Biochemist: This site mixes greasy and aromatic side chains with histidines and charged loops, so a binder has to cover nonpolar surface without stranding polar groups. The target is a DUF4468 domain-containing protein from Gammaproteobacteria.

Target sequence: MKKIYVFTTCLLLLGTTKATAADDSWWRDADNYYKGWVNSPDSDFQAMIRPSDIKSDSPSVEFQMILSHKTFCADKDSSYSGPLTITVNDRKVAFDMTCYKNEWLNIYPSTDKSNDYVLKEFNHYRNKRVTFVLPHKDSPDWVFNFSTKGFGSLYSSIDEYVKDTVQ

Starting 80-residue minibinder: MADTFSDRDLDLILMELLVKKIARETGNSAEARAALALFAEPDPDPEEFREALEALIESYPDSPNAELLKIHVDRYFANQ

Predicted structure:
């Protein structure tokens, strides 16, 4: 009887359903209207956009990639690591990294200019995907992608929120 | 510098991503689950870690992801 109750939870199905329900399209966060997500179809990265700190001098839409990595993050809670150079489509872009709760690796553009370039590539009307290439010395490059489907309307709503709130 | 992101840090990140890819390809095989369990630990024993990764690689010699995993595993453990 104890084994039956342990395995009757549908947590895996609910988690799987949320991931597959995105269908490689950007979706809006269930609890935060001004936050959006996409899964990578060929990696375990998620990408996310949200408003920056509204109280900053120049609030904007911020891009990040998020990955669960307990081994890398084990002793790096809130620690900064960088730079990491990633080719985004056809340009090399500088990224920095932090760990959250000793598990969640956040990879984000190092500067406003780098952030704007990444957002521009997702918002470009001819791009169906944005390709990330992690170059590695003396080894094959690692390539993964995110869809641009649904990004434009999501980005516009967050950008309008940012511009309307910070006067 | 201790805060500088290294090639070894990149190898470690890529190794888990590749193990997860292989797990999806193989229907969450026993070898993939064993390797993923070690990534869930904050400080896995290095010999146990290497052995689990090598066992996964050897179990799937026709997988392009396992071939790529081998490159990163060899580099990660060659430096320490």
């Amino acid at each position: 009887m104890k084994k039956i109750y342990v395995f009757t939870t549908c947590l895996l199905l609910l988690g799987t359903t949320k991931a597959t329900a995105a269908d490689d399209s950007w979706w809006r966060d269930a609890d935060n209207y001004y936050k959006g997500w996409v899964n990578s179809p060929d990696s375990d990265f998620q990408a996310m956009i949200r408003p920056s700190d509204i109280k900053s001098d120049s609030p904007s839409v911020e891009f990040q990639m998020i990955l669960s990595h307990k081994t890398f993050c084990a002793d790096k809670d809130s620690s900064y690591s960088g730079p990491l150079t990633i080719t985004v489509n056809d340009r090399k872009v500088a990224f920095d990294m932090t760990c959250y709760k000793n598990e969640w690796l956040n990879i984000y553009p190092s500067t406003d200019k780098s952030n704007d370039y990444v957002l521009k590539e997702f918002n470009h009307y001819r791009n169906k995907r944005v390709t990330f290439v992690l170059p590695h010395k003396d080894s094959p490059d690692w390539v993964f992608n995110f869809s641009t489907k649904g990004f434009g309307s999501l980005y516009s709503s967050i950008d309008e929120y940012v511009k309307d709130t910070v006067q | 510098m201790a805060d500088t992101f290294s090639d070894r840090d990149l190898d470690l990140i890529l190794m888990e991503l590749l193990v997860k890819k292989i797990a999806r390809e193989t229907g969450n095989s026993a070898e993939a689950r064993a390797a993923l369990a070690l990534f869930a630990e904050p400080d896995p024993d290095p010999e146990e870690f290497r052995e689990a990764l090598e066992a996964l690689i050897e179990s799937y010699p026709d997988s392009p992801n396992a071939e790529l995993l081998k490159i990163h595993v060899d580099r990660y453990f060659a430096n320490q």

Structural biologist: The structures and binding effects are all computed, not measured, and may be mistaken. The binder's first helix lies across target H69, F72, H136 and W142. Its second helix meets target T71, and its fourth reaches the target loop around P140.

Biochemist: Each candidate is compared with the best design so far, the parent sequence. What do the loop swaps D3N and D43H do?

Structural biologist: Binder D3 grazes target Y80, S81 and G82, while D43 has no steady partner. The pair is predicted to boost binding greatly and enters the parent sequence. N3 makes backbone-to-backbone hydrogen bonds with target Y80 and G82, and H43 bonds to target D75, though binder K21 loses its bond to target D42. Removing negative charge near an aspartate may help, but neither swap is tested alone.

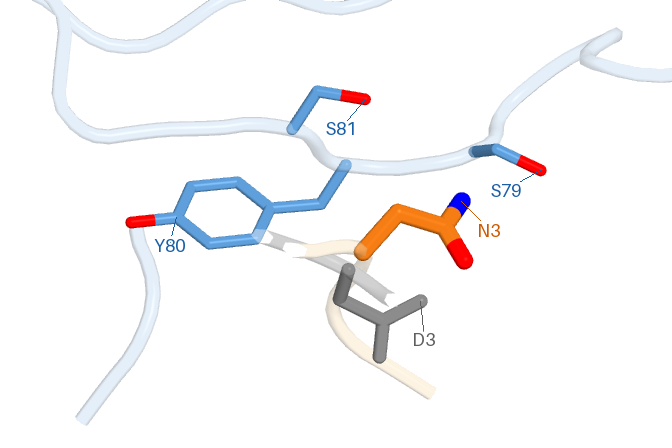
D3N beside target S79, Y80 and S81, with the old side chain gray, the new one orange and target residues blue. Only one of the repeated predictions is pictured each time, with dashes for its possible hydrogen bonds; the discussion ignores those that don't recur across predictions.

Biochemist: What about I13Q and L18M in the first helix?

Structural biologist: I13 nestles against target H69, F72 and L105; L18 only brushes target W142. This candidate is strongly disfavored by the calculation, and no reliable bound arrangement emerges. I suspect the cost is burying glutamine's polar amide among largely nonpolar neighbors.

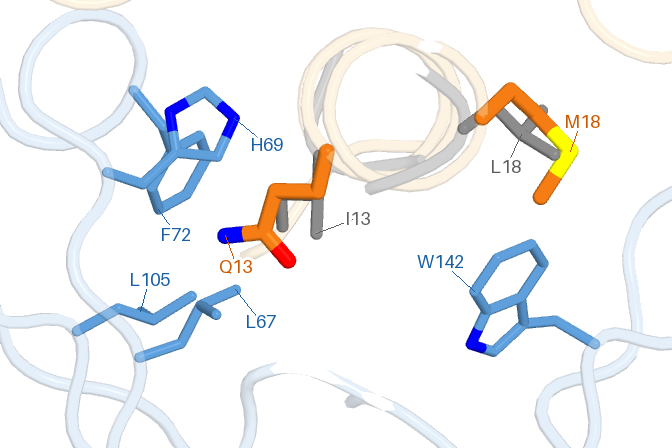
I13Q and L18M overlaid on the parent's pose, with target H69, F72, L105 and W142.

Biochemist: And L10H, L17K and L18I, along the same helix?

Structural biologist: L10 rests on target H136, L17 sits among target F45, L67 and W142, and L18 skims that tryptophan. These swaps are predicted to diminish binding sharply, leaving the binder's placement uncertain. A lysine charge in the greasy pocket is a plausible cause, though the other swaps may contribute.

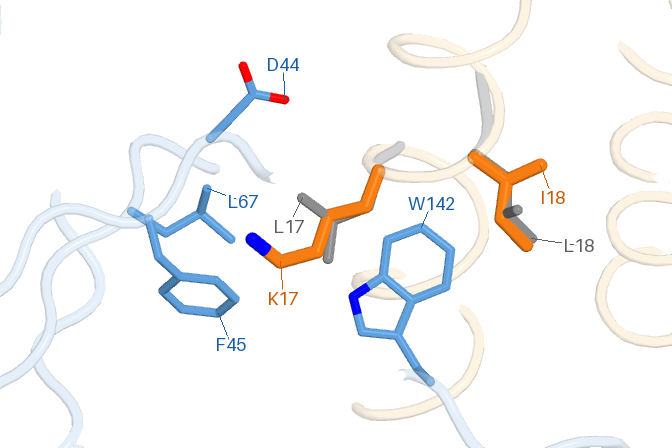
L17K and L18I overlaid on the parent's pose, with target F45, L67 and W142.

Biochemist: Suppose L17M comes with T4H and F39S.

Structural biologist: L17 occupies that pocket, loop residue T4 grazes target G82, and F39 in the second helix leans on target H69. The calculation disfavors the combination. M17 and H4 keep the same neighbors, while S39 retains a backbone bond to target T71 but loses the H69 packing. The missing ring or methionine's greater flexibility could be responsible.

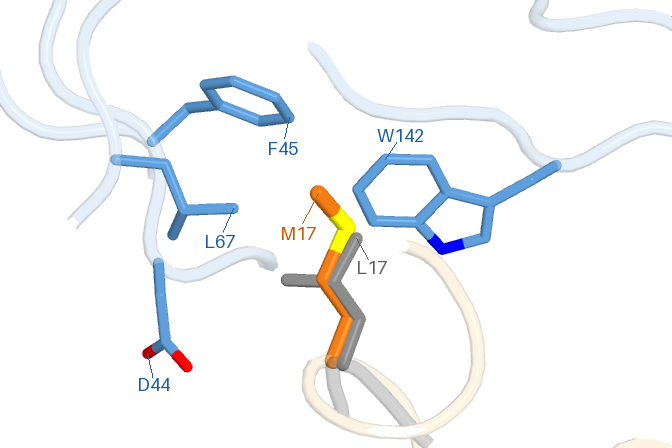
L17M among target F45, L67 and W142.

Biochemist: How do K20G, K21R and A40E fare?

Structural biologist: In the first helix, K20 lies against target D44 and K21 lightly touches target D42 and W142. In the second, A40 just reaches target K70. This candidate is favored by the calculation and becomes the parent sequence. R21 hydrogen-bonds to the backbone of target D42 and V143 and lies against W142, while E40 forms a salt bridge with target K70. Arginine's several donors and the new charge pair both look useful.

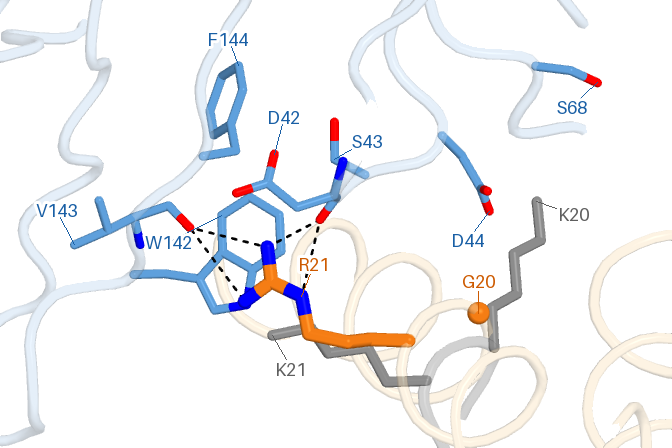
K21R and K20G near target D42, D44, W142 and V143.

Biochemist: What happens with D11M, L17I and I71M?

Structural biologist: D11 in the first helix hydrogen-bonds to target H136, L17 fills its pocket, and I71 in the fourth helix skims target S139 and P140. Together the swaps are predicted to diminish binding. M71 settles against target S139, but M11 has no steady contact and I17 loses target L67. Isoleucine branches closer to the backbone than leucine and may fit the pocket less well.

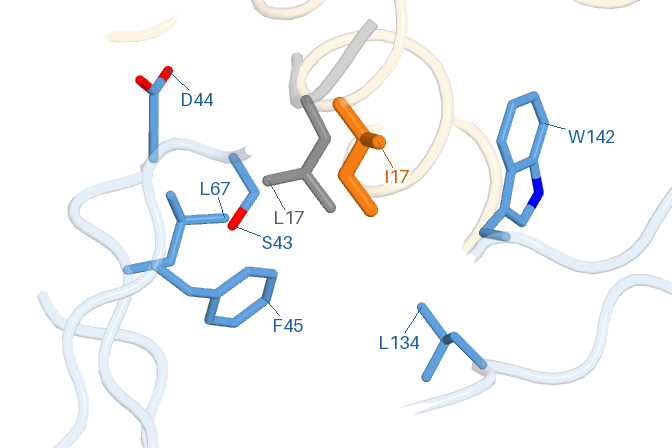
L17I with target F45, L67, L134 and W142.

Biochemist: And A2P, E16L and L18T?

Structural biologist: A2, in the opening loop, brushes target Y80. E16 lies on target H69, close to the like charge of target D44, and L18 now rests on target W142. The set is predicted to boost binding, and all three swaps carry forward. L16 keeps the H69 contact, T18 hydrogen-bonds to W142, and P2 has no lasting partner. Relief of charge repulsion and the added bond are the likeliest explanations.

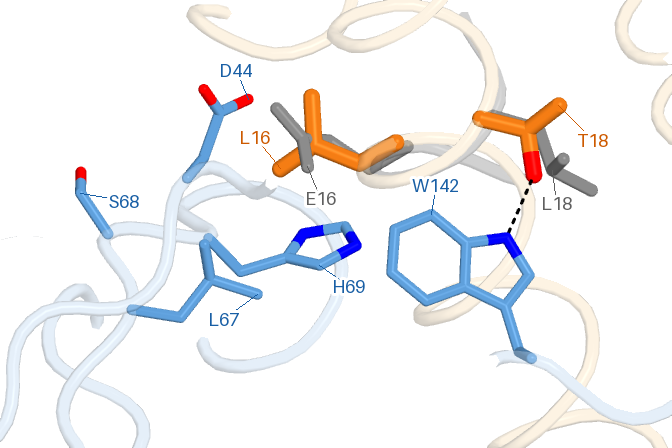
E16L and L18T near target D44, H69 and W142.

Biochemist: What follows from T18L, E40A and E41K?

Structural biologist: T18 bonds to target W142, E40 pairs with target K70, and loop residue E41 holds target T71 through its backbone. The calculation disfavors this candidate. K41 keeps the backbone bond, but L18 offers only packing and A40 cannot form the salt bridge. Those two polar losses probably outweigh a new salt bridge from binder R21 to target D42.

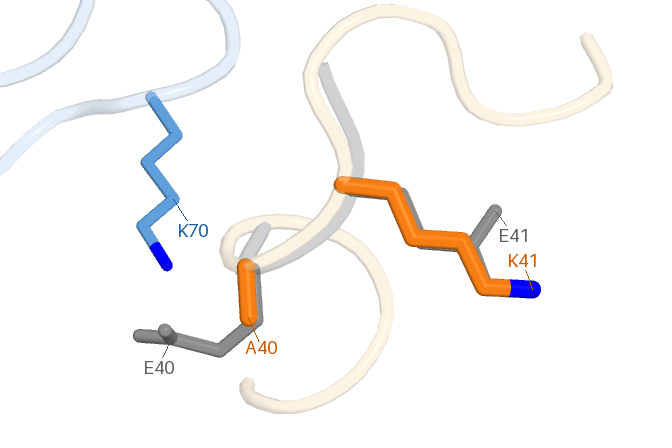
E41K and E40A beside target K70.

Biochemist: How about M1S, T4V and G20K?

Structural biologist: M1 has no steady contact, T4 grazes target Y80 and S81, and G20 hardly meets target D44. Predicted binding is about the same, so the parent sequence stays. S1 brushes target S81, V4 has no stable partner, and K20 forms a salt bridge with target D44. That bridge brings no evident gain, which also suggests glycine is not the source of the earlier improvement.

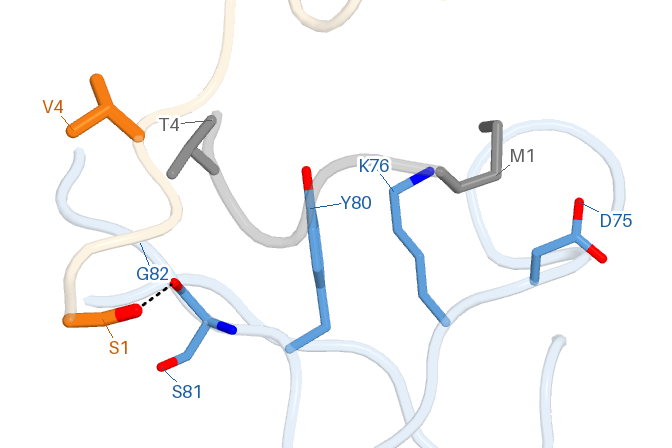
T4V and M1S near target Y80, S81 and G82.

Biochemist: What do T4L, D11Y and L12S change?

Structural biologist: T4 makes its glancing contacts, D11 bonds to target H136, and L12 in the first helix covers target H69, T71 and F72. The calculation shows no real preference, and the swaps are not kept. L4 leans on target S81, Y11 gives up the H136 bond, and S12 adds a hydrogen bond to H69. That bond may compensate for the lost leucine packing.

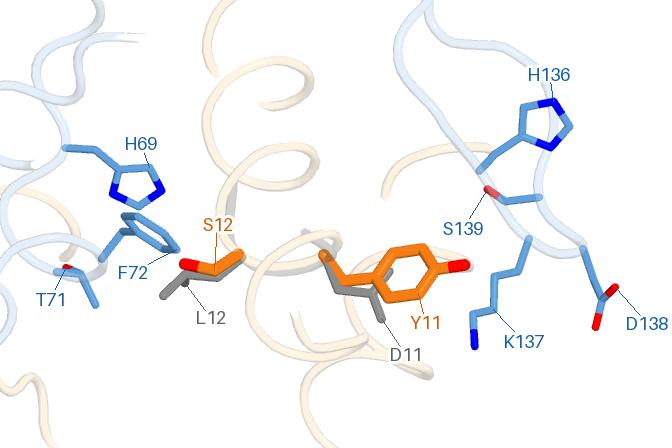
L12S and D11Y with target H69, T71, F72 and H136.

Biochemist: Consider L14F, L16Y and E40Y.

Structural biologist: L14 in the first helix fits against target L134, H136 and W142, L16 touches target H69, and E40 pairs with target K70. These aromatic swaps are predicted to diminish binding. F14 keeps the same partners and Y16 adds target L67, but Y40 scarcely reaches K70. Losing the salt bridge may be the cost, or the larger rings may fit awkwardly.

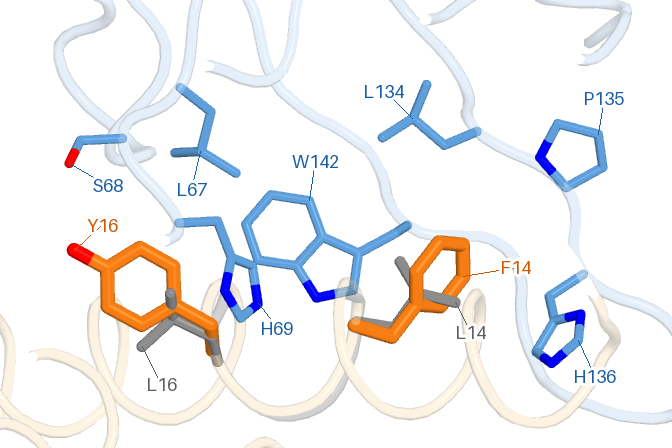
L14F and L16Y among target L67, H69, L134, H136 and W142.

Biochemist: And F5L with E41K?

Structural biologist: F5, in the opening loop, sits against target F72, G82 and M97, while E41 bonds to target T71. Computed binding is essentially unchanged, leaving the parent sequence in place. L5 contacts target F72, L84 and M97, so another hydrophobic side chain seems adequate. K41 keeps the T71 bond, as expected for a backbone interaction.

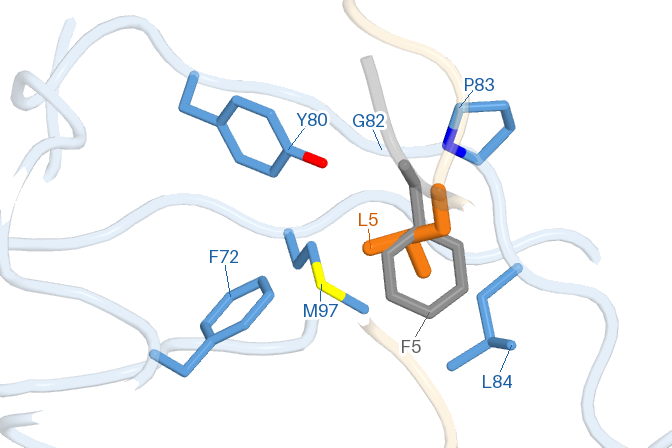
F5L beside target F72, G82, L84 and M97.

Biochemist: What about E48D and L68T?

Structural biologist: E48 in the third helix has no steady target contact; L68 in the fourth rests on target P140. The pair is neither favored nor disfavored by the calculation and is not retained. D48 remains unengaged, and T68 just grazes target W142. Binder I71 now packs against P140, perhaps standing in for the leucine.

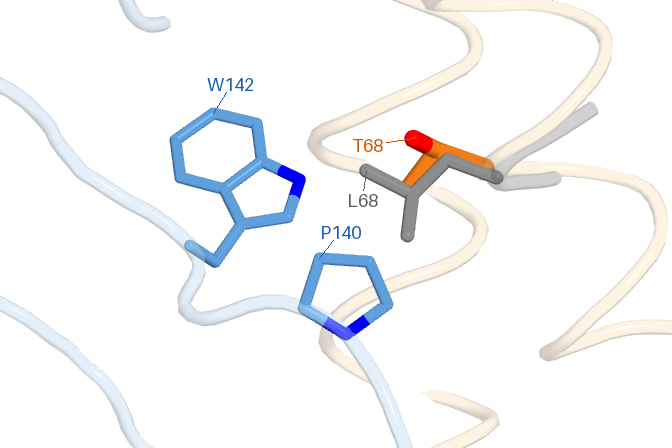
L68T near target P140 and W142.

Biochemist: How do E40I, L68A and I71T compare?

Structural biologist: E40 pairs with target K70, L68 covers target P140, and I71 skims target S139 and P140. This combination is disfavored by the calculation. I40 loses the salt bridge, A68 has no steady contact, and T71 of the binder only brushes S139. Binder R75 also trades its bond to target H136 for one to target S139. The missing charge pair is again a suspect, alongside thinner packing by the fourth helix.

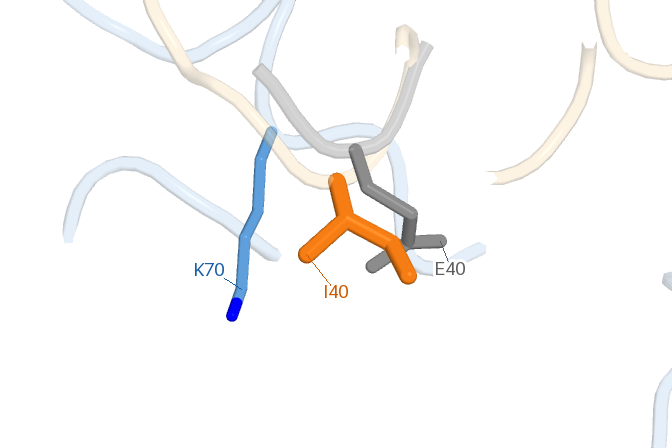
E40I beside target K70.

Biochemist: Suppose T4V is paired with L68T.

Structural biologist: T4 lightly meets target Y80 and S81, and L68 lies on target P140. Predicted binding holds about level, so the parent sequence stands. V4 has no lasting contact and T68 merely skims target W142, suggesting that neither original side chain is essential.

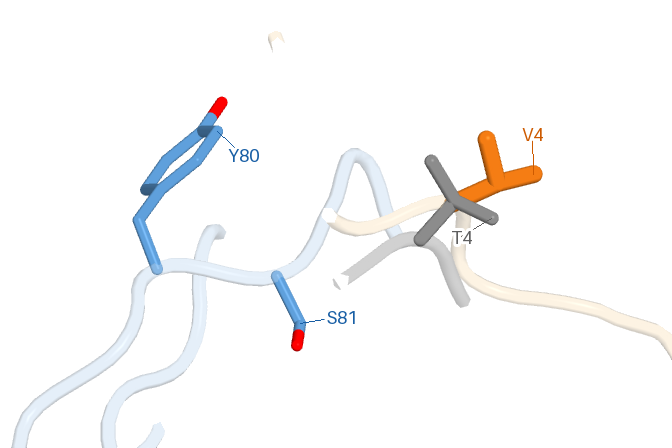
T4V near target Y80 and S81.

Biochemist: What comes of L10Y, F39N and L68F?

Structural biologist: The original residues rest on target H136, H69 and P140, respectively. The swaps are predicted to diminish binding despite new contacts. Y10 reaches target L84 and bonds to the backbone of target P135, N39 bonds to target H69 and T71, and F68 adds target W142. Meanwhile, binder D11 loses its bond to target H136, and L14 loses target L134. Hydrogen bonds may be a poor substitute for the F39 ring, but the contacts don't settle the cause.

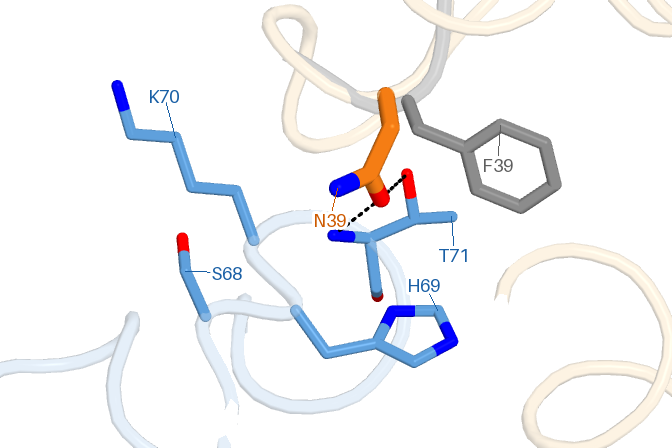
F39N with target H69, K70 and T71.

Biochemist: And R21K, H72N and R75N?

Structural biologist: R21 bonds to the backbone of target D42 and V143. In the fourth helix, H72 grazes target H136 and S139, while R75 bonds to target H136 and the backbone of K137 and D138. The calculation finds little difference, and the swaps are not adopted. K21 still lies on target W142, but both asparagines make only glancing contacts. The contacts don't explain why losing those hydrogen bonds costs so little.

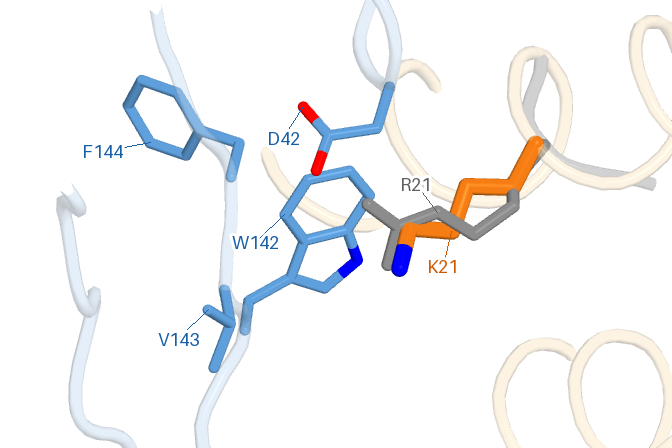
R21K near target D42, W142 and V143.

Biochemist: Which design comes out best overall?

Structural biologist: The parent sequence carrying A2P, D3N, E16L, L18T, K20G, K21R, A40E and D43H. It is strongly favored over the start by the calculation, and its interface is confidently modelled.

Final sequence: MPNTFSDRDLDLILMLLTVGRIARETGNSAEARAALALFEEPHPDPEEFREALEALIESYPDSPNAELLKIHVDRYFANQ

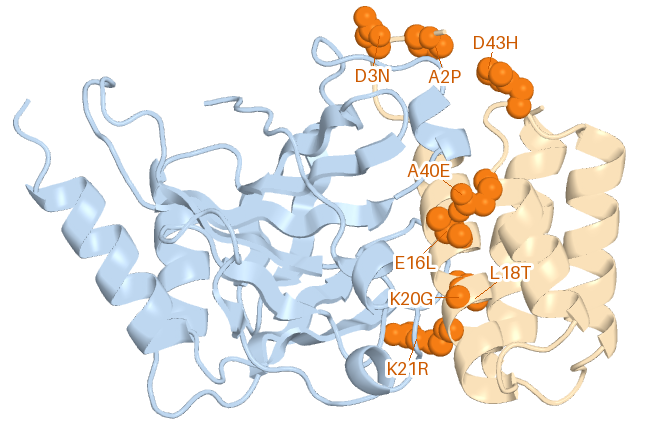
The whole final complex, with the target pale blue, the binder pale orange and side chains that differ from the start as orange spheres.

Biochemist: So what does this target want from a binder?

Structural biologist: The predictions favor a first helix with an aliphatic face: I13 against target F72 and L105, L14 against target L134 and W142, and L17 among target F45, L67 and W142. They also favor uncharged L16 near target D44, a small hydrogen-bonding T18 beside target W142, the F39 ring on target H69, and acidic E40 opposite target K70. In the binder's loops, they prefer N3 and H43 to a pair of aspartates, and accept either phenylalanine or leucine at position 5.

Because the swaps come in groups, these assignments are inferences. Binder positions 4, 12, 20, 21, 41, 68 and 75 tolerate at least some change. The predictions argue against polar or charged side chains at binder positions 13 and 17, and every candidate that replaces L17, F39 or E40 is disfavored. They favor keeping that nonpolar center intact and matching the target's charges around it.